# Fitting a minibinder to a mouse Src-associated adaptor protein

A phenylalanine, sitting on a helix a turn away from an aspartate, was the landmark of this site. It offered a binder an oily ring with a negative charge close by. The target was a Src-associated adaptor protein from mouse, possibly just one domain of it, and the binder was a helical chain of 74 residues. Every structure and outcome here was computed rather than measured, so the effects on binding may be mistaken.

Target sequence: RASVGSPGIPAQDLPFVIKAGYLEKRRKDHSFLGFEWQKRWCALSKTVFYYYGSDKDKQQKGEFAIDGYDVRMNNTLRKDGKKDCCFEICAPDKRIYQFTAASPKDAEEWVQQLKFILQDLGSDVIPEDDEERGELYDDVDHPAAVSS

Starting design: MLKKIIKLFRKLRSELRKYFKKSGIKNKEEYDEFKQILYQLFRGVFSGTKDPEEVKVEFRNLLKEFKKKRKKKQ

Structure prediction before any mutation:
Amino acid sequence: RASVGSPGIPAQDLPFVIKAGYLEKRRKDHSFLGFEWQKRWCALSKTVFYYYGSDKDKQQKGEFAIDGYDVRMNNTLRKDGKKDCCFEICAPDKRIYQFTAASPKDAEEWVQQLKFILQDLGSDVIPEDDEERGELYDDVDHPAAVSS
Amino acid sequence: MLKKIIKLFRKLRSELRKYFKKSGIKNKEEYDEFKQILYQLFRGVFSGTKDPEEVKVEFRNLLKEFKKKRKKKQ
């Protein structure tokens, strides 16, 4: 069935995928009712985090640019044996996205990969122009006894 | 471990940036694409399937091929 409005990006067509895999994603409107985790195929494509119902879906359930967010492990999101598999992506004035990975190692890999990209985004700003002196002063130089 | 990986990444990003500056390349899109390739080279380091030295070698080979391609283009 075709979707109404702007079609999404098929999961298989995402460019420059940095990390992808299945996670449980916590619902935005979660409550203390218990069944608030939904299976999603998640992918970091360039600097945009996408999530899908499956890796074969033709359009995403949602996406967000990671710029401006922080990422961290959070072992308080669950009370069961998966408490050490949880991480979150958050920012002060933005939605919080909370996930349970398949293992503590997988959660840590997601966190480290996201932190890696986020730290680069914060430091790779447009640099000031370097004032280059003349281009020809680099010519094979004569003895330094005569400095101009 | 993350600090060491970031330090290596920043070193390689600096090499890329120096090349673009030295070559007079002002195409931000081309720089950004190469940086995305650099991100992808680091994927295996985070999963433990790749040694950071492998990333260094791969990047320098890719940069060498990029330089060669531009020389032929004139």
């Amino acid at each position: 069935r075709a979707s109404v409005g702007s079609p999404g990006i098929p999961a298989q067509d995402l460019p420059f995928v940095i990390k992808a895999g299945y996670l449980e994603k916590r619902r935005k409107d979660h409550s203390f009712l218990g069944f608030e985790w939904q299976k999603r195929w998640c992918a970091l494509s360039k600097t945009v985090f996408y999530y899908y119902g499956s890796d074969k879906d033709k359009q995403q359930k949602g996406e967000f640019a990671i710029d401006g967010y922080d990422v961290r492990m959070n072992n308080t999101l669950r009370k069961d044996g998966k408490k050490d598999c949880c991480f979150e992506i958050c920012a002060p004035d933005k939605r919080i996205y909370q996930f349970t990975a398949a293992s503590p190692k997988d959660a840590e890999e997601w966190v480290q990969q996201l932190k890696f990209i986020l730290q680069d985004l914060g430091s790779d700003v447009i640099p000031e122009d370097d004032e280059e002196r003349g281009e020809l002063y680099d010519d094979v130089d004569h003895p330094a006894a005569v400095s101009s | 471990m993350l600090k060491k990986i970031i330090k290596l990444f920043r070193k390689l990003r600096s090499e890329l940036r120096k090349y673009f500056k030295k070559s007079g390349i002002k195409n931000k899109e081309e720089y950004d694409e190469f940086k995305q390739i650099l991100y992808q080279l680091f994927r295996g380091v985070f999963s433990g399937t790749k040694d950071p030295e492998e990333v260094k070698v791969e990047f320098r080979n890719l940069l060498k091929e990029f330089k060669k391609k531009r020389k032929k283009k004139q």

That phenylalanine was the target's F116, and the aspartate was D120. The binder met their helix with two helices of its own, the second of which also reached the target's F16, V17 and I18. All mutations were in the binder, and each trial was built on and compared with the best design so far.

## 1. R10H

R10H was predicted to weaken binding. The arginine, on the binder's first helix, had only grazed the target's Q119 and S123, yet with histidine the binder could not be placed reliably. So faint a contact explained little, although losing a positive charge near an acidic surface may have mattered. We kept the arginine.

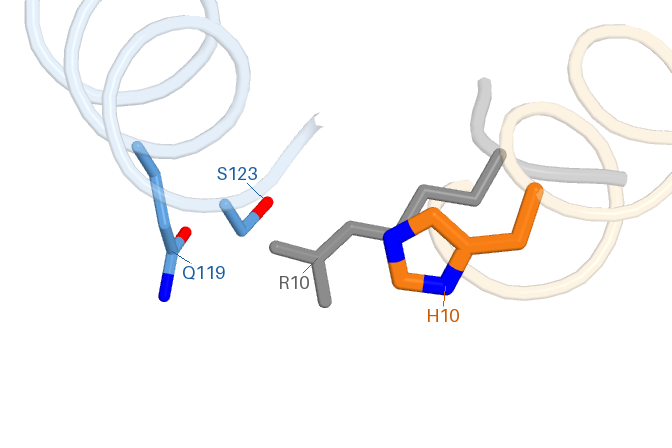
R10H near the target's Q119 and S123, with the old side chain in gray, the new one in orange and target residues in blue. In every panel, a dashed line is a polar contact in that particular model; some don't hold up in repeat predictions, and the text doesn't count them.

## 2. F46N

With F46N, computed binding went down. The binder's F46, on the second helix, had rested against the target's Q112, Q113 and F116. Asparagine is small and polar, and probably could not cover that surface as a ring did. The variant had no dependable docking, and phenylalanine stayed.

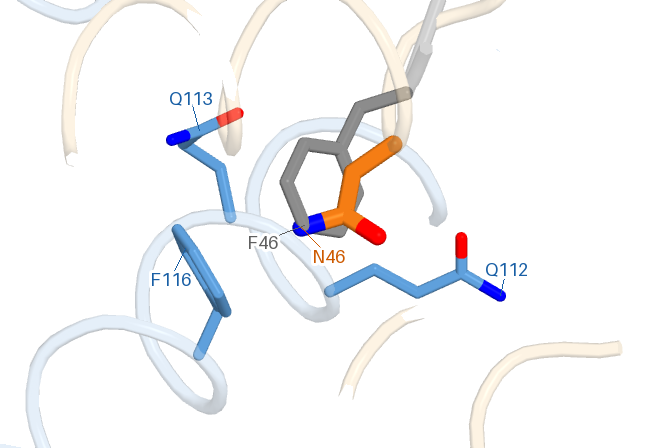
F46N, laid onto the earlier design's pose, with the target's Q112, Q113 and F116.

## 3. F9M

F9M underperformed in silico and was dropped. From the first helix, F9 had leaned on the target's F116 and D120; with methionine, the arrangement of the complex became uncertain. Both side chains are hydrophobic, so the likely loss was the flat, rigid shape of the ring.

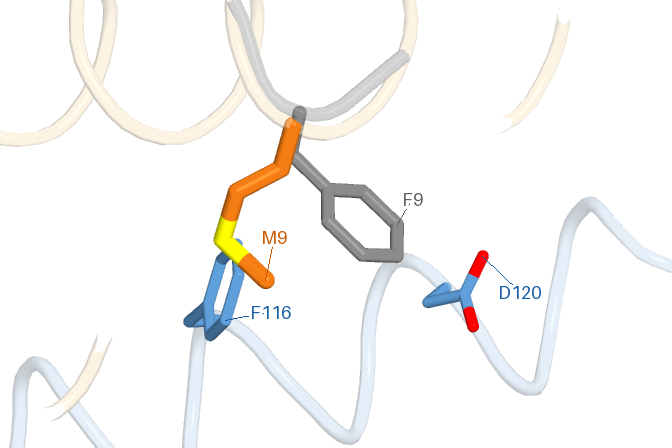
F9M, overlaid on the earlier pose, beside the target's F116 and D120.

## 4. K35L and F42I

Together, K35L and F42I were predicted to weaken binding. On the second helix, K35 had formed salt bridges with the target's D120 and D124, while F42 lay against the target's F116. The pair removed a charge and a ring at once, leaving no trustworthy model of the complex. We could not divide the blame, and neither was kept.

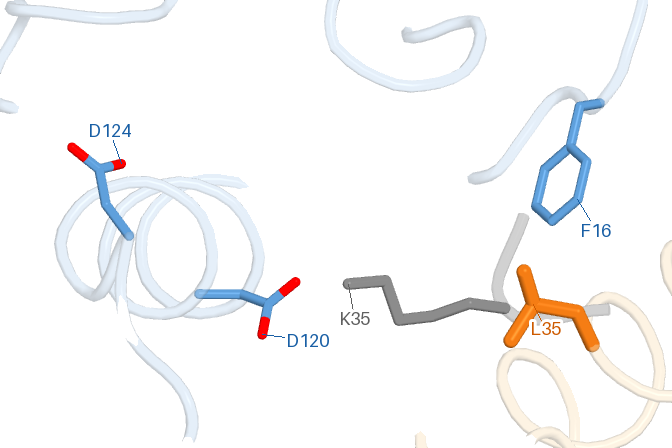
K35L with the target's F16, D120 and D124.

## 5. Y39F

Computed binding fell sharply with Y39F. This second-helix tyrosine had nestled among the target's I18, F116, I117 and D120, and it hydrogen-bonded to D120. Phenylalanine lacks only the hydroxyl, yet the binder no longer found a clear placement. That suggested the hydrogen bond helped seat it, and Y39 remained.

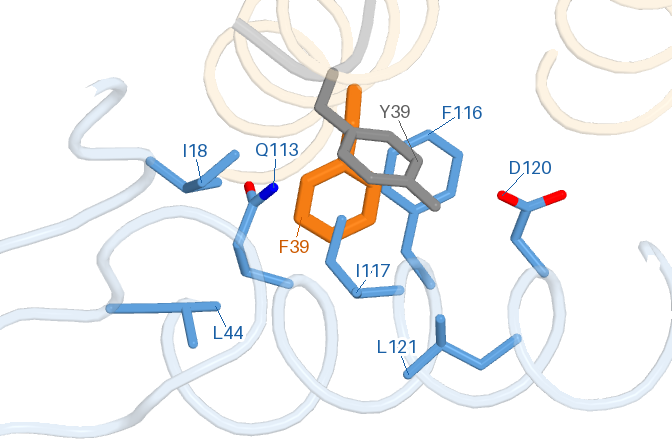
Y39F, set onto the earlier pose, among target residues including I18, F116, I117 and D120.

## 6. K21H

K21H left computed binding about the same. The lysine, on the first helix, had made salt bridges with the target's D130 and E132, whereas histidine held no lasting contact. Those bridges were apparently dispensable, perhaps because charges at an interface's edge are well served by water. With nothing gained, the lysine stayed.

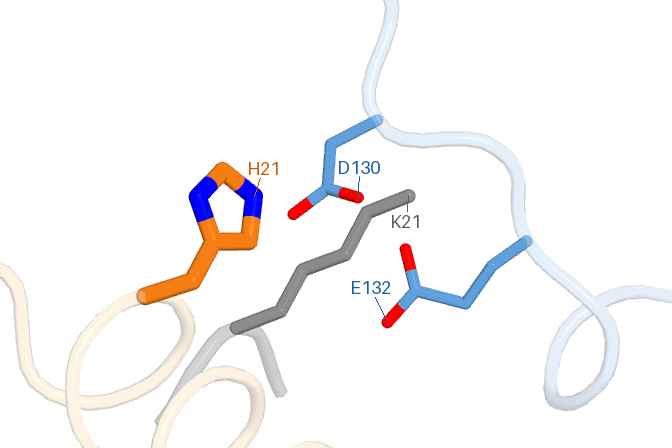
K21H with the target's D130 and E132.

## 7. I5F

I5F was predicted to weaken binding greatly. The isoleucine, early in the first helix, had touched the target's F116, and the variant could not be docked with any certainty. Several binder side chains already surrounded F116, so another ring may have crowded them. We retained I5.

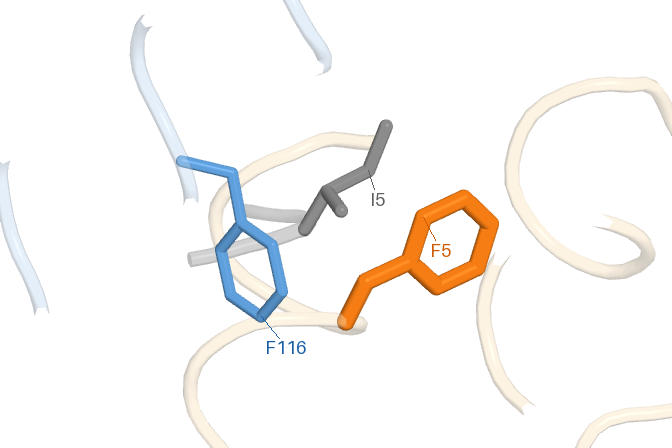
I5F beside the target's F116.

## 8. Y39N

Y39N underperformed badly in silico, with no reliable binding arrangement, and was discarded. Asparagine can form hydrogen bonds, but it is much shorter than tyrosine and offers little surface to the target's I18, F116 and I117. Taken with Y39F, this suggested that the position needed a ring and a hydroxyl able to reach D120.

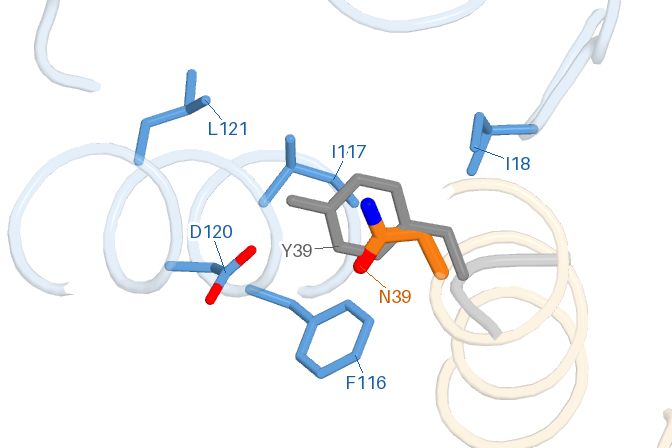
Y39N, superimposed on the earlier pose, with the target's I18, F116, I117, D120 and L121.

## 9. S47T

Computed binding went down with S47T. The serine, on the second helix, had merely brushed the target's K105 and E109, yet threonine left the binder's position in doubt. The contacts did not explain this, though a branched side chain can sit awkwardly in a helix. Serine was retained.

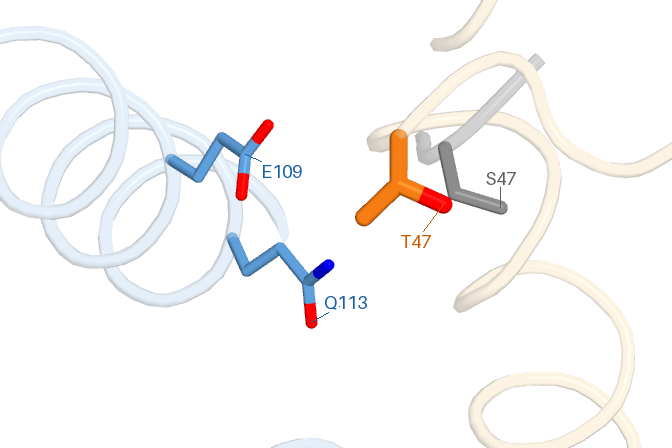
S47T near the target's E109 and Q113.

## 10. K35M

K35M was predicted to weaken binding substantially, and we set it aside. Methionine has roughly lysine's length but no charge, so it could not replace the salt bridges to the target's D120 and D124. No convincing complex emerged. Both trials that removed this charge had lowered computed binding, and this one isolated the position, suggesting that the charge mattered.

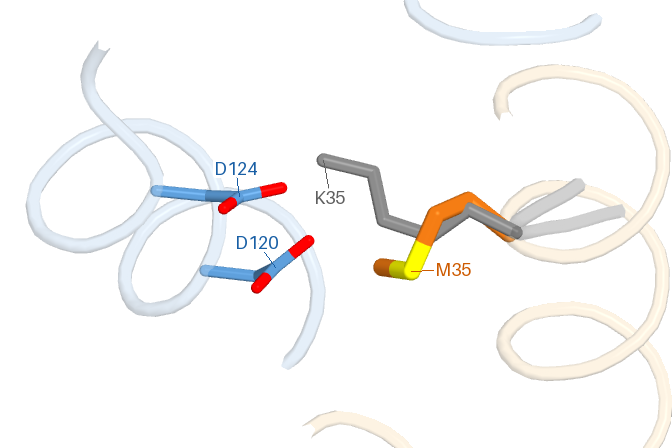
K35M, placed on the earlier pose, with the target's D120 and D124.

## 11. Q36Y

With Q36Y, computed binding went up markedly. The glutamine, on the second helix, had lain against F16 and K46 in the target's loops, and tyrosine kept the same partners. Its broad ring plausibly made a better match for the ring of F16 and the hydrocarbon stem of K46.

The binder also shifted. Its Q40 gained contact with the target's I18, while its R43 gave up side-chain contact with I18 and a hydrogen bond to the V17 backbone, and came to rest on the target's K19. Some of the gain may have come from that rearrangement. This became the best design so far.

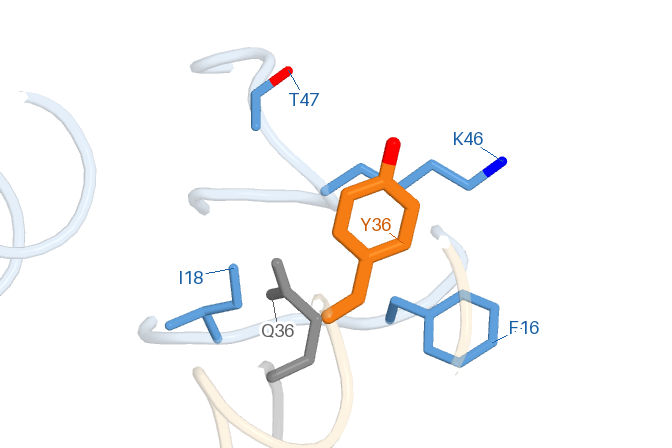
Q36Y with the target's F16, I18, K46 and T47.

## 12. F42V and R43H

F42V and R43H, made together on the second helix, were predicted to strengthen binding. Valine, although smaller, kept the contact with the target's F116. Arginine had touched the target's K19 and hydrogen-bonded to the backbone of I18; histidine instead fitted against I18, K19 and Q113, with a hydrogen bond to Q113. The binder moved, bringing its I6 onto F116 too.

Smaller side chains may have allowed a closer fit, and removing a positive charge beside K19 may have helped. Neither mutation was tested alone, so the credit belonged to the pair, and both were carried forward.

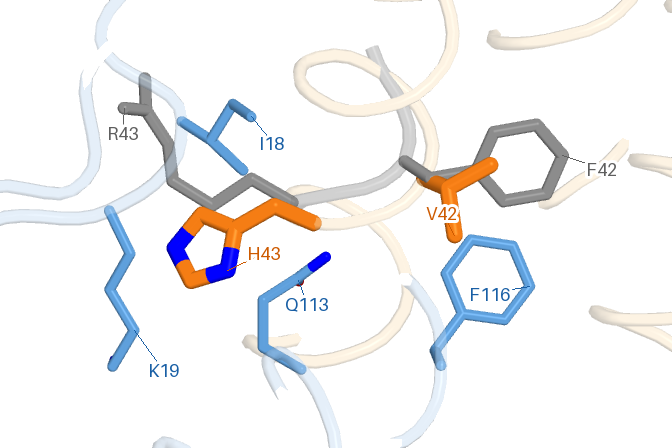
R43H and F42V, with the old binder laid onto the new pose, beside the target's I18, K19, Q113 and F116.

## 13. S14F

S14F made no real difference to computed binding. Although the binder shifted, neither serine nor phenylalanine at this first-helix position had a persistent partner on the target. A large hydrophobic ring presumably had little to offer with nothing to rest against, and it was not adopted.

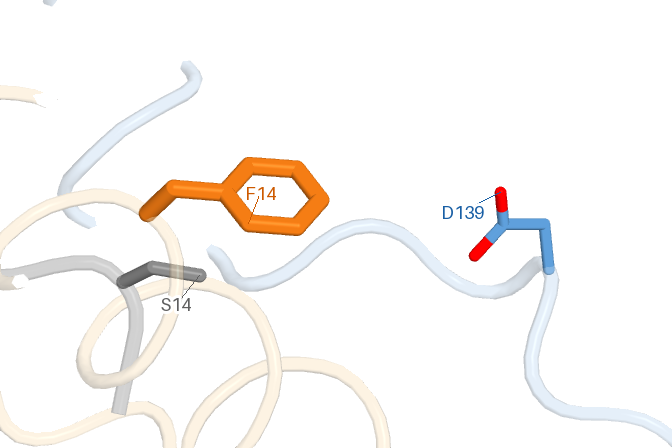
S14F with the target's D139.

## 14. R13K

R13K outperformed the best design so far in silico. By then, this first-helix arginine had a salt bridge only to the target's D120. After a shift of the binder, lysine lay along D120 and bridged to both D120 and D124. The charge was unchanged, so the benefit probably came from how the slimmer side chain placed it between the aspartates. K13 joined Y36, V42 and H43 in the best design so far.

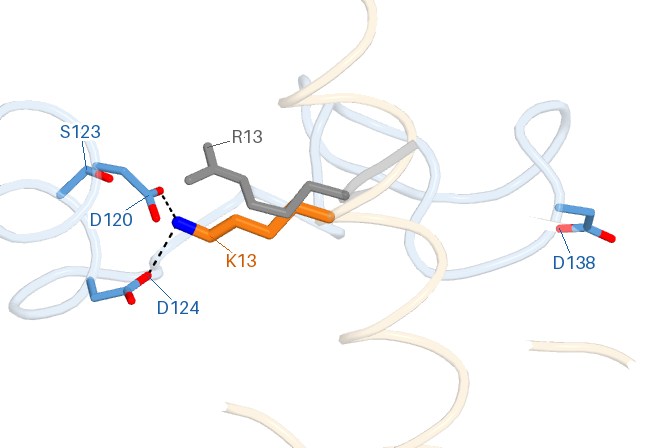
R13K with the target's D120, S123, D124 and D138.

## 15. E33N

Computed binding held level with E33N. The glutamate, on the second helix, had touched the target's F16, and asparagine did too, despite some movement of the binder. The negative charge seemed unnecessary for that contact, but removing it brought no advantage, so E33 stayed.

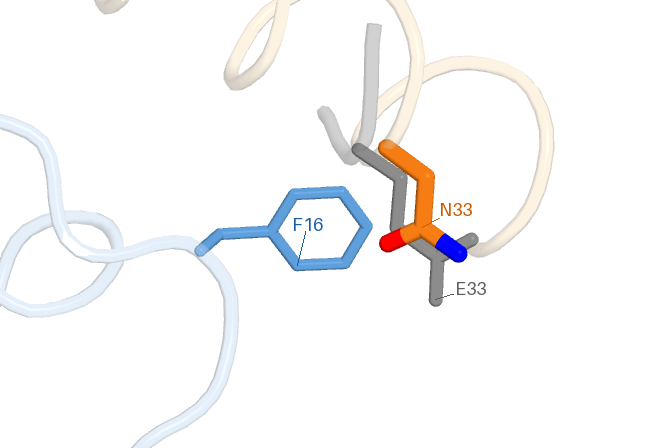
E33N beside the target's F16.

## 16. Y39F

Y39F, now made in the updated design, was predicted to weaken binding. This time the complex could be read. In a shifted position, phenylalanine kept tyrosine's contacts with the target's I18, I117 and D120 and added F116, but the hydrogen bond to D120 was gone. The loss was milder than in trial 5, yet again it pointed to the hydroxyl, and we kept tyrosine.

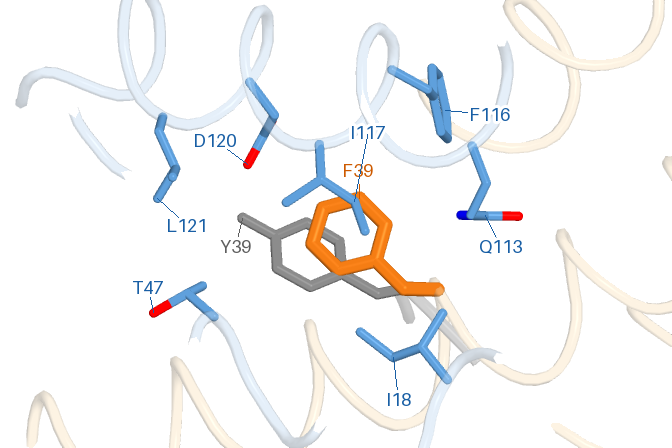
Y39F among target residues including I18, F116, I117 and D120.

## 17. E33D

E33D performed about as well in silico as the best design so far and was not taken up. The binder shifted, and the shorter acid still met the target's F16. Along with E33N, this suggested that the position tolerated modest changes in both length and charge.

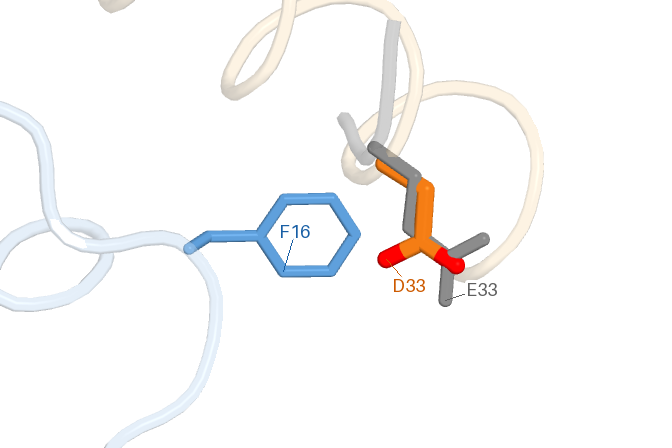
E33D next to the target's F16.

## 18. S14N

S14N was predicted to leave binding essentially unchanged. Like serine and phenylalanine before it, asparagine formed no stable contact with the target. Position 14 appeared to lie outside the working interface, and it remained serine.

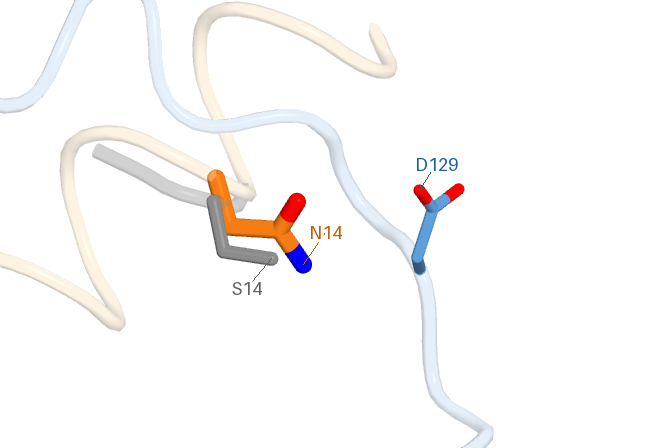
S14N with the target's D129.

## 19. K13Y

Computed binding dropped steeply with K13Y. Lysine's salt bridges to the target's D120 and D124 gave way to a hydrogen bond from tyrosine to D124. The binder moved, and its Y31 gained a hydrogen bond to D124 and contact with the target's I126, evidently without making up the loss. The aspartates seemed to prefer a positive charge, as arginine and lysine had supplied, so K13 stayed.

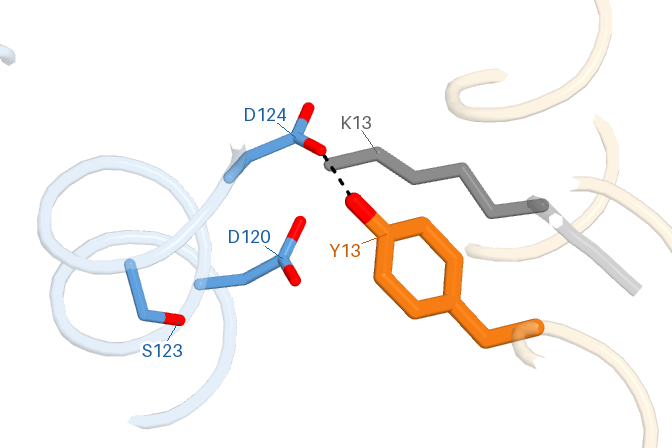
K13Y with the target's D120, S123 and D124.

## What this target wanted

The best design overall came from trial 14 and carried R13K, Q36Y, F42V and R43H. It was predicted to bind far more strongly than the start, with a confidently modelled interface.

Final design: MLKKIIKLFRKLKSELRKYFKKSGIKNKEEYDEFKYILYQLVHGVFSGTKDPEEVKVEFRNLLKEFKKKRKKKQ

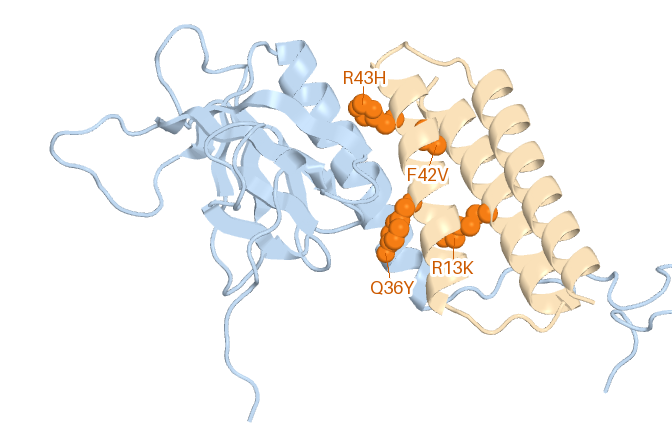
The whole final complex, with the target in pale blue, the binder in pale orange and side chains that differ from the start as orange spheres.

The predictions favored hydrophobic cover for the target's F116, with rings at binder positions 9 and 46 and smaller side chains at 6 and 42. They favored lysines at 13 and 35, facing the acidic patch of D120 and D124. Between the oily and charged surfaces they favored tyrosine at 39, its ring against the target's I18 and I117 and its hydroxyl bonded to D120.

Toward the target's loops, they favored a tyrosine at 36 against F16 and K46, while the binder's Q40, never varied, hydrogen-bonded to the V17 backbone. Histidine at 43, facing the target's I18, K19 and Q113, was favored in combination with valine at 42.

The predictions argued against removing the charge at 13 or 35, the hydroxyl at 39 or the rings at 9 and 46, and against a bulky ring at 5. Histidine at 10 and threonine at 47 were also disfavored, for less clear reasons. Positions 14, 21 and 33 tolerated the mutations tried but offered no computed gain.